Mutations in a minibinder against ribonuclease VapC

Target, ribonuclease VapC from Actinomycetota (possibly a single domain of it): MIVVDASAIANMLVYADGRGRKARAIMGRDTEWAAPEHWKAEVFSVLRGLVLGGKLTHDHGAGALSRIPRLGVDHVSLDPLLPRMWQLRSAVSGYHAAYVALAEARDLTLVTADARLARAAARYCRIELAS

Starting binder, 94 residues: MSERFKGMTQKQRAEKKKQIIKEFKKAYKLFKKDFGGIKDSNEDYDYLKENAKEADANYKKIDKIDDLDKLHEILRRMQFLAGEANFSLKQQNS

In silico complex, binder last:
Amino acid sequence: MIVVDASAIANMLVYADGRGRKARAIMGRDTEWAAPEHWKAEVFSVLRGLVLGGKLTHDHGAGALSRIPRLGVDHVSLDPLLPRMWQLRSAVSGYHAAYVALAEARDLTLVTADARLARAAARYCRIELAS
Amino acid sequence: MSERFKGMTQKQRAEKKKQIIKEFKKAYKLFKKDFGGIKDSNEDYDYLKENAKEADANYKKIDKIDDLDKLHEILRRMQFLAGEANFSLKQQNS
């Protein structure tokens, strides 16, 4: 089982180049995926940003969005993670703290395509950079 | 291993087994349809062809597997491969 963040999932869904191939290769080796319960909203936000930023067409964004309900990601309640997320508030930003807290609590590798998250989280859990 | 199926009754386990096998067969059919449209010149062809051997082997034995953790792992793998074939087919046809 691995923890997958929104950047890794989005790269798997949308990119045909090395960014997508790297994410798919890592996520395909261990298809038992976990994420915090709000992960779908975060992937939606990434896809929205790519479309509005001109990086992805509206049709490709809608196609990627349609796959989200079928990915079978094991979602985890934030409630048990909140105390650790608070302790991490100075080291890891925003919604990233939930992914780090989850990976740490279950002794799982965190898969991310975000190099800044990868650097910030490396002292707390095992990281695999998918970019 | 997985805690996913702890506390299930035998009835719940039997229903879960039926559900997993049904979803596996659905994903397998989608994979075979989309992979059938992949040209051998596609850069993903050899990858998908090799994984099709795994998928075919699992299809032959899935009804005989009783271990829910193994069934779940096989289902997850099959769903992933179906997504890969669909993505590669869409890229080939774009």
């Amino acid at each position: 089982m691995i923890v997958v963040d929104a950047s890794a999932i989005a790269n798997m869904l949308v990119y045909a180049d090395g960014r997508g191939r790297k994410a798919r290769a890592i996520m395909g080796r261990d298809t038992e995926w976990a994420a915090p319960e709000h992960w779908k909203a975060e992937v939606f936000s990434v896809l929205r940003g790519l479309v509005l930023g001109g990086k992805l067409t509206h049709d490709h964004g809608a196609g990627a969005l349609s796959r989200i309900p079928r990915l079978g990601v094991d979602h985890v309640s934030l409630d048990p993670l909140l105390p650790r997320m608070w302790q991490l508030r100075s080291a890891v930003s925003g919604y990233h703290a939930a992914y780090v807290a989850l990976a740490e609590a279950r002794d799982l590798t965190l898969v991310t395509a975000d190099a800044r998250l990868a650097r910030a989280a490396a002292r707390y859990c095992r990281i695999e950079l998918a970019s | 291993m997985s805690e996913r199926f702890k506390g299930m009754t035998q009835k719940q386990r039997a229903e879960k087994k039926k559900q997993i096998i049904k979803e596996f067969k659905k994903a397998y059919k989608l994979f075979k349809k989309d992979f059938g449209g992949i040209k051998d010149s596609n850069e993903d062809y050899d990858y998908l062809k090799e994984n099709a051997k795994e998928a075919d082997a699992n299809y032959k034995k899935i009804d005989k597997i009783d271990d829910l953790d193994k069934l779940h792992e096989i289902l997850r793998r099959m769903q992933f491969l179906a997504g890969e074939a669909n993505f590669s087919l869409k890229q080939q046809n774009s």

All structures and outcomes here were predicted by a model, and none was measured in an experiment.

The site spanned helices, loops and strands of the target, mixing nonpolar residues with charged ones such as R24, E32, R67, R70 and D74. The starting binder met it mainly through helix 3. Binder F80 lay against target R24, G28, T31 and W33, and binder F87 against target V14, Y15, A16 and R24. Binder R76 and R77 hydrogen-bonded to the target backbone, while binder R4, E43 and E84 formed salt bridges with target E32, R21 and R24, respectively. Each mutant was made from, and compared with, the best design so far, called the baseline.

The first mutant combined R4K, R76L and R77K and gave a predicted loss. In the baseline, binder R4 paired with target E32, R76 hydrogen-bonded to the backbone of target T31 and L71, and R77 to that of target G28. The mutant could not be placed reliably on the target. Leucine has no side-chain hydrogen-bond donor and lysine offers fewer than arginine, which may have mattered, but the three effects could not be separated.

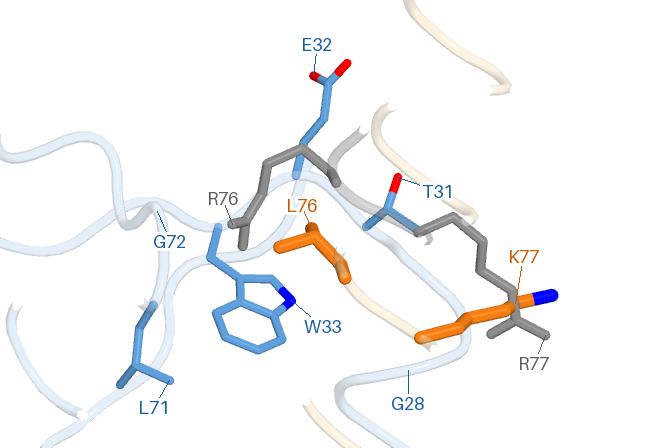
R76L and R77K near target G28, T31 and L71, with old side chains in gray, new ones in orange and target residues in blue. Throughout, dashed lines are the polar contacts of just the one model drawn; only those that persist from model to model count as bonds in the text.

A82S, in helix 3, produced a large predicted gain. Neither alanine nor serine held a steady contact with the target. Elsewhere, binder R76 gave up its hydrogen bonds to the backbone of target T31 and L71 for packing against target E32 and a salt bridge with target D74, and binder F80 lost contact with target R24. The helix may have settled differently, though the contacts did not show how a serine would cause that. A82S became part of the baseline.

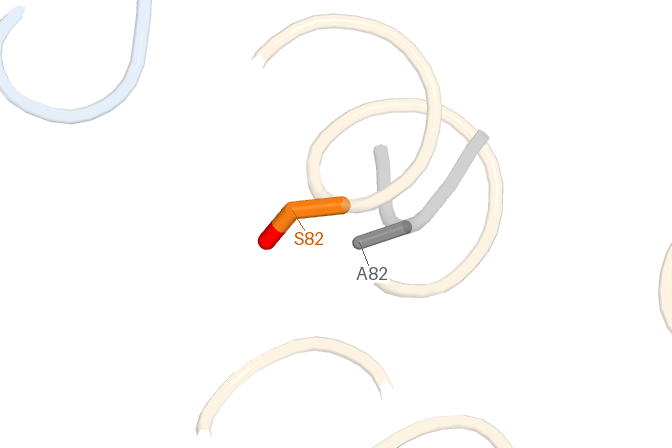
A82S, with no target residue close enough to be drawn.

G83V, at the next position, was expected to enhance affinity greatly. The glycine had offered only a backbone hydrogen bond to target R67, whereas valine packed against target R70 and L71. Around it, the backbone of binder S82 bonded to target R70, binder N86 bonded to target R67, and binder F80 regained target R24, although binder E84 lost its salt bridge to that arginine. Valine probably filled space that glycine had left empty beside the leucine and the arginine's aliphatic stem. The mutation was carried forward with A82S.

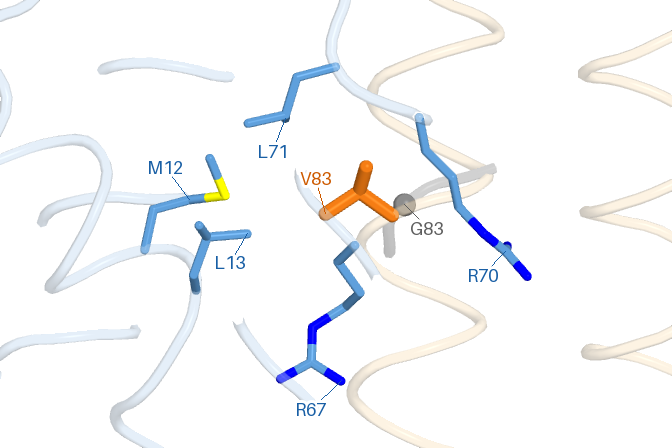
G83V with target M12, L13, R67, R70 and L71.

M1S left predicted affinity about where it was. The methionine in the binder's N-terminal loop had no lasting contact, and serine only grazed target E32, suggesting that this position contributed little. The baseline was kept.

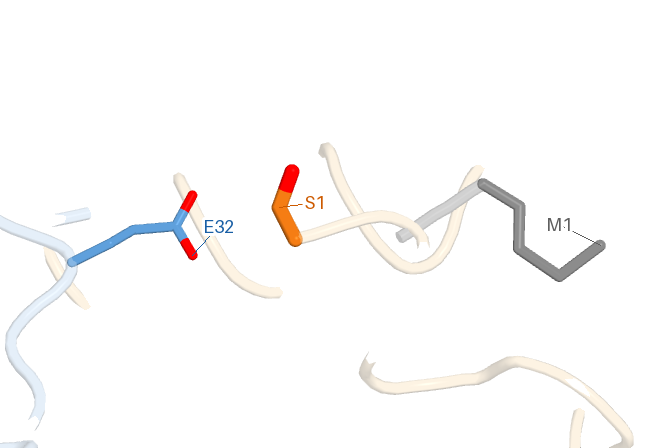
M1S near target E32, with the old binder laid onto the new pose.

N86E, in helix 3, came out as a predicted loss and was dropped. The asparagine had hydrogen-bonded to target R67 and rested against both R67 and R70. Glutamate formed a salt bridge with R67, and binder E43 and D44 paired with target R21. However, binder L30 and D34, in helix 1, lost their hold on target R70, and binder H72 lost its hydrogen bond to target D74. An acid looks like a natural partner for these arginines, but here it seemed to disturb a more useful arrangement.

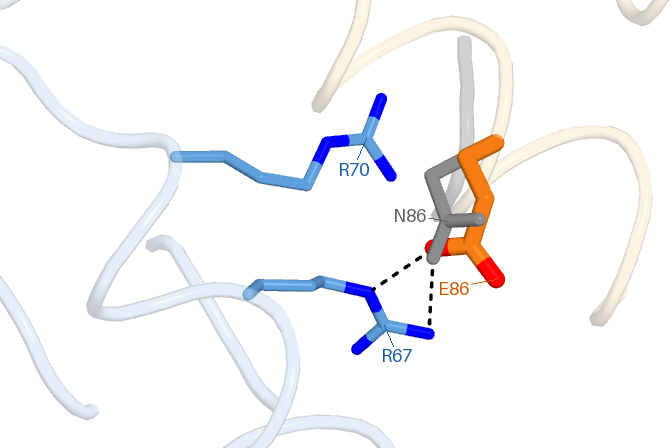
N86E beside target R67 and R70.

E73D, Q79I and Q91L together were expected to reduce affinity sharply. All three helix 3 positions had made only glancing contact: E73 with target T31 and E32, Q79 with target R70, L71 and G72, and Q91 with target A16. No dependable binding mode emerged for the mutant, and such light contacts did not explain so large a loss. The baseline stood.

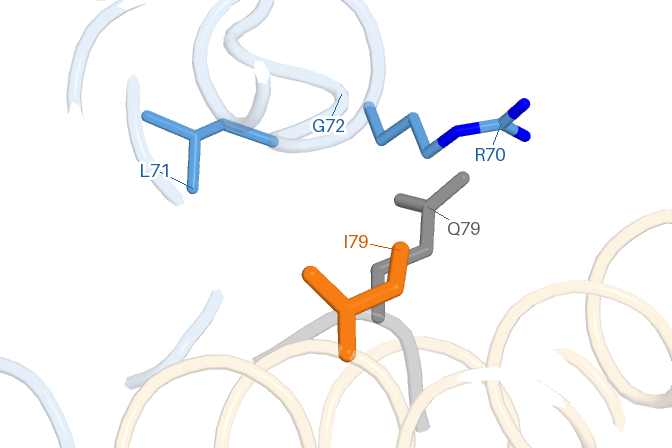
Q79I with target R70, L71 and G72.

R77T made no appreciable difference to predicted affinity. Binder R77 had bonded to target T31 through its backbone, and threonine also hydrogen-bonded to T31. Nearby changes ran both ways, with binder F80 reaching target M12 and binder H72 releasing target D74. The long cationic side chain appeared dispensable at this helix 3 position, but the mutation was not adopted.

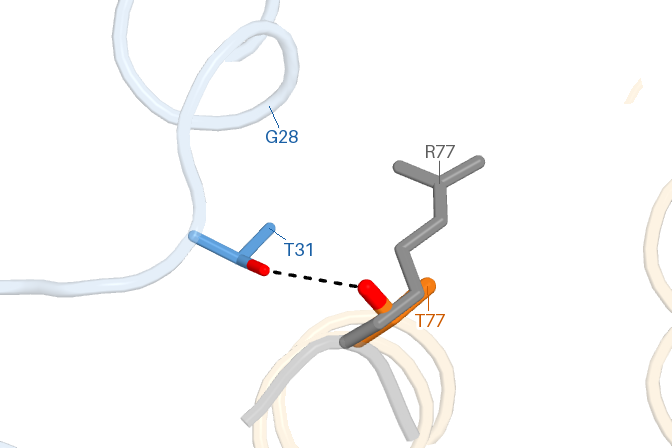
R77T next to target G28 and T31.

The combination of L30G, F87W and Q91M brought a predicted loss. Glycine removed the packing of binder L30 against target R70. Binder F87 had nestled among target L13, V14, Y15, A16, R24 and R67; tryptophan hydrogen-bonded to the L13 backbone but no longer packed against V14 or Y15. Binder M91 reached target H60. The larger ring may have fitted less well, although no single mutation could be blamed. None was retained.

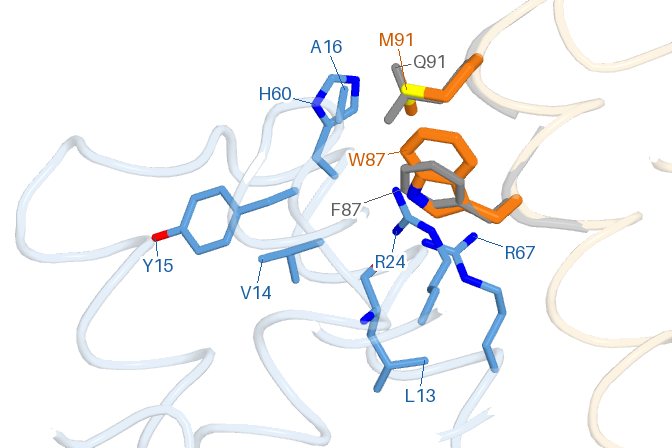
F87W and Q91M with target L13, V14, Y15, A16, R24, H60 and R67.

R76N, R77S and V83L gave a large predicted loss and were set aside. In the baseline, binder R76 lay against target E32 and G72, bonded to the G72 backbone and paired with target D74, while binder V83 sat against target R70 and L71. The mutant's placement was too uncertain to yield contacts. Since position 77 had tolerated threonine, the short, neutral side chain at 76 or the bulkier one at 83 seemed likelier causes.

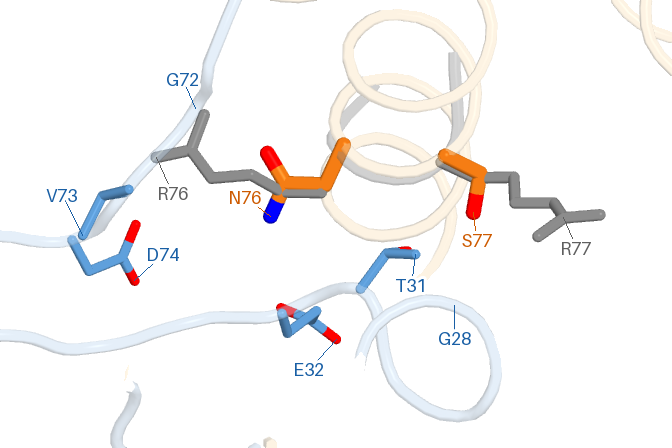
R76N and R77S near target T31, E32, G72 and D74, with the mutant laid onto the earlier design's pose.

A mutant carrying R76H, V83I and N86E was expected to reduce affinity. Histidine bonded to the backbone of target T31 and packed against target T31, W33 and G72, but made no salt bridge with target D74. Isoleucine kept contact with target R70 and lost target L71. Binder E86 paired with target R67 and R70, while the bridge from binder D34 to R70 disappeared again. N86E had been unfavorable alone, so the effects of the other two remained unclear. The baseline did not change.

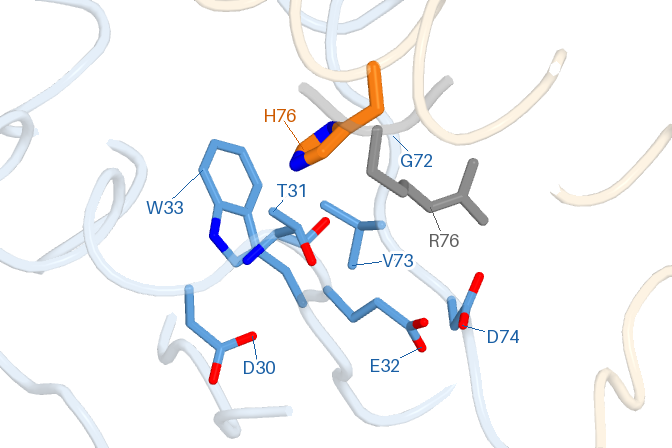
R76H among target T31, E32, W33, G72 and D74.

For R77M, S82A and N86D, the result was a predicted loss. Binder M77 and A82 preserved the backbone hydrogen bonds to target T31 and R70, respectively. Aspartate formed salt bridges with target R67 and R70, yet binder L30 and D34 let go of R70 and binder H72 of target D74, as with N86E alone. This fitted the idea that an acid at 86 unsettled the interface, although the mutant also undid the favorable A82S. It was not carried forward.

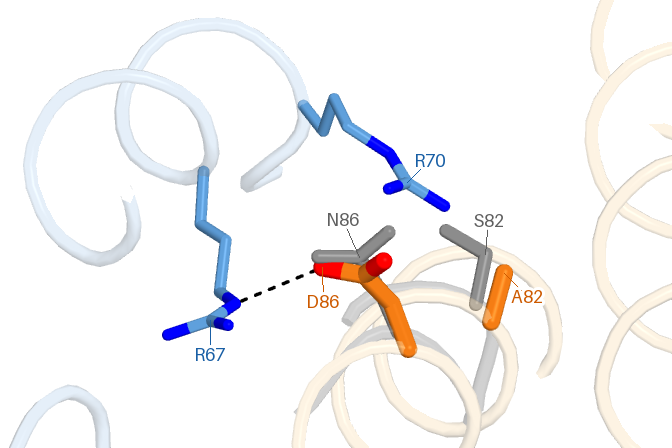
N86D and S82A with target R67 and R70.

R77Y was predicted to be roughly neutral. Tyrosine kept the backbone hydrogen bond to target T31 and added packing against it, and the surrounding shifts resembled those seen with threonine. Three very different side chains had now fared alike here, so the identity of binder residue 77 seemed to matter little. The baseline retained arginine.

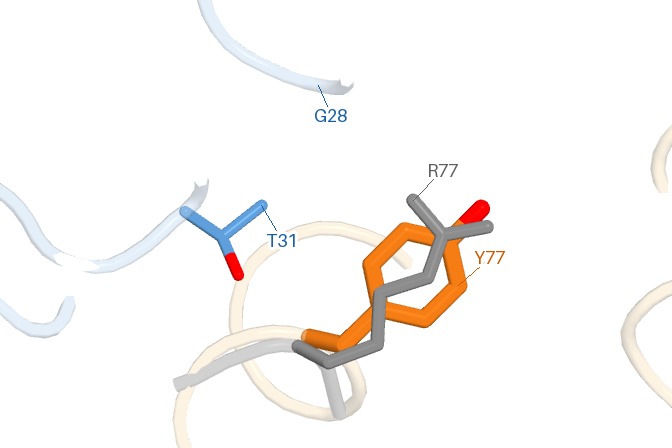
R77Y beside target G28 and T31.

M1S, E73K and K90F together yielded a predicted gain. Binder S1 made no steady contact. Binder K73 packed against target E32, which the glutamate had only brushed, putting a positive charge in place of a negative one beside that acid. Binder K90 had skimmed target R67, whereas phenylalanine lay against target H60 and G63, where the glycine's lack of a side chain can leave room for a ring. Hydrogen bonds from binder H72 to target E32 and from binder R76 to target G72 were lost. Because M1S alone had been neutral, the gain probably came from E73K, K90F or both. All three entered the baseline.

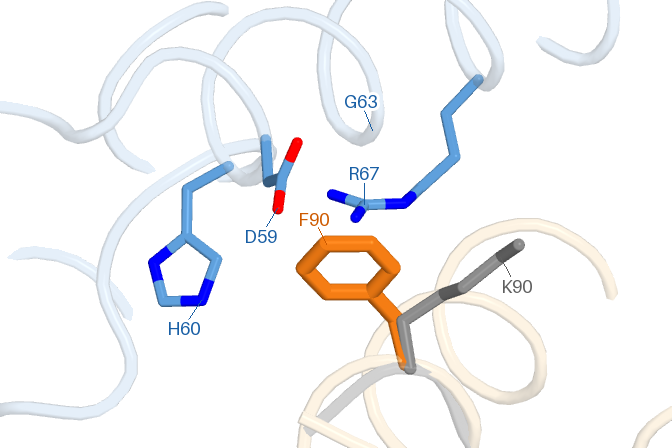
K90F with target D59, H60, G63 and R67.

With F80Y, predicted affinity stayed about level with the new baseline. Both rings packed against target G28, T31 and W33. Tyrosine added target M12 and exchanged packing against target R24 for a hydrogen bond to its backbone. The site apparently accepted the hydroxyl without net benefit, and phenylalanine stayed.

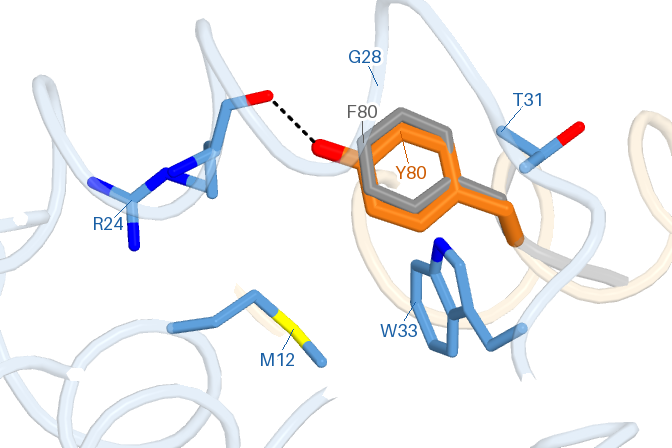
F80Y among target M12, R24, G28, T31 and W33.

L30G on its own was expected to leave affinity essentially unchanged. The helix 1 leucine had leaned on target R70, which glycine scarcely reached, and binder S82 picked up a hydrogen bond to that arginine. This hinted that F87W or Q91M lay behind the earlier loss involving L30G, though the baseline had changed since. Leucine was kept.

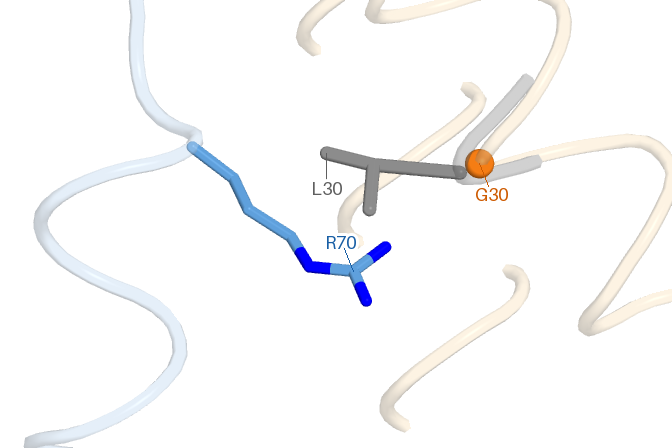
L30G near target R70.

L30F, N86S and F90E amounted to no clear predicted change. Binder F30 packed against target R70 as leucine had. Serine gave up the asparagine's packing but hydrogen-bonded to target R67 and R70. Binder E90 kept contact with target H60, lost target G63 and formed a salt bridge with target R67. The mutations may each have been tolerated, or may have offset one another. The baseline remained in place.

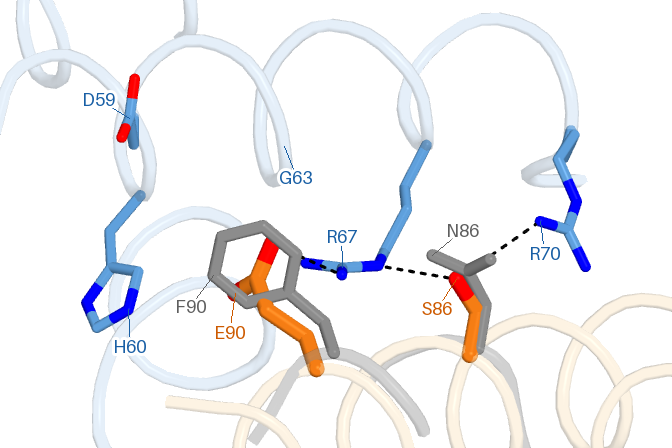
F90E and N86S with target H60, G63, R67 and R70.

The best design overall carried M1S, E73K, A82S, G83V and K90F. It showed a large predicted gain over the start, and its interface was modelled with confidence.

Final binder: SSERFKGMTQKQRAEKKKQIIKEFKKAYKLFKKDFGGIKDSNEDYDYLKENAKEADANYKKIDKIDDLDKLHKILRRMQFLSVEANFSLFQQNS

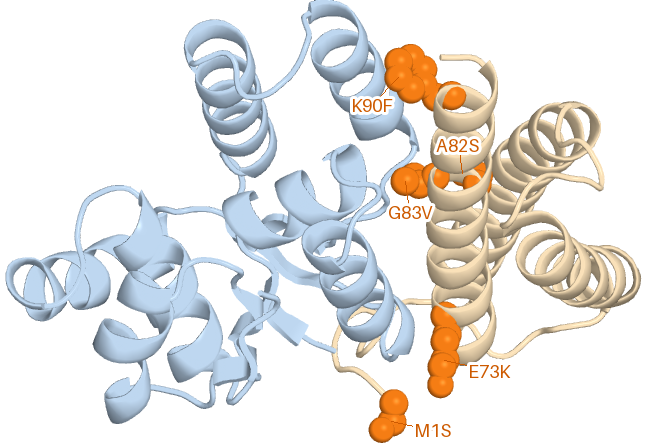
The whole final complex, with the target in pale blue, the binder in pale orange and the side chains that differ from the start as orange spheres.

The predictions favored a binder that laid helix 3 across the site with a row of nonpolar side chains. Binder position 80 took phenylalanine or tyrosine against target G28, T31 and W33. Valine at 83 fitted against target R70 and L71, and phenylalanine at 87 covered target L13 to A16, along with R24 and R67. Phenylalanine at 90, over target H60 and G63, and lysine at 73, beside target E32, were favored in combination, though neither was shown to be essential. Serine at 82 was strongly preferred to alanine, for reasons the contacts left open. Polar support came from arginine at 76, paired with target D74, and from a neutral hydrogen-bonding residue at 86, facing target R67 and R70. Binder positions 1, 30 and 77 were permissive.

The clearest thing to avoid was an acid at binder position 86, whose new salt bridges came with the loss of other contacts. The predictions also disfavored every mutant that replaced binder R76 or enlarged V83 or F87, as well as the combination of E73D, Q79I and Q91L, although those changes were only ever made in groups.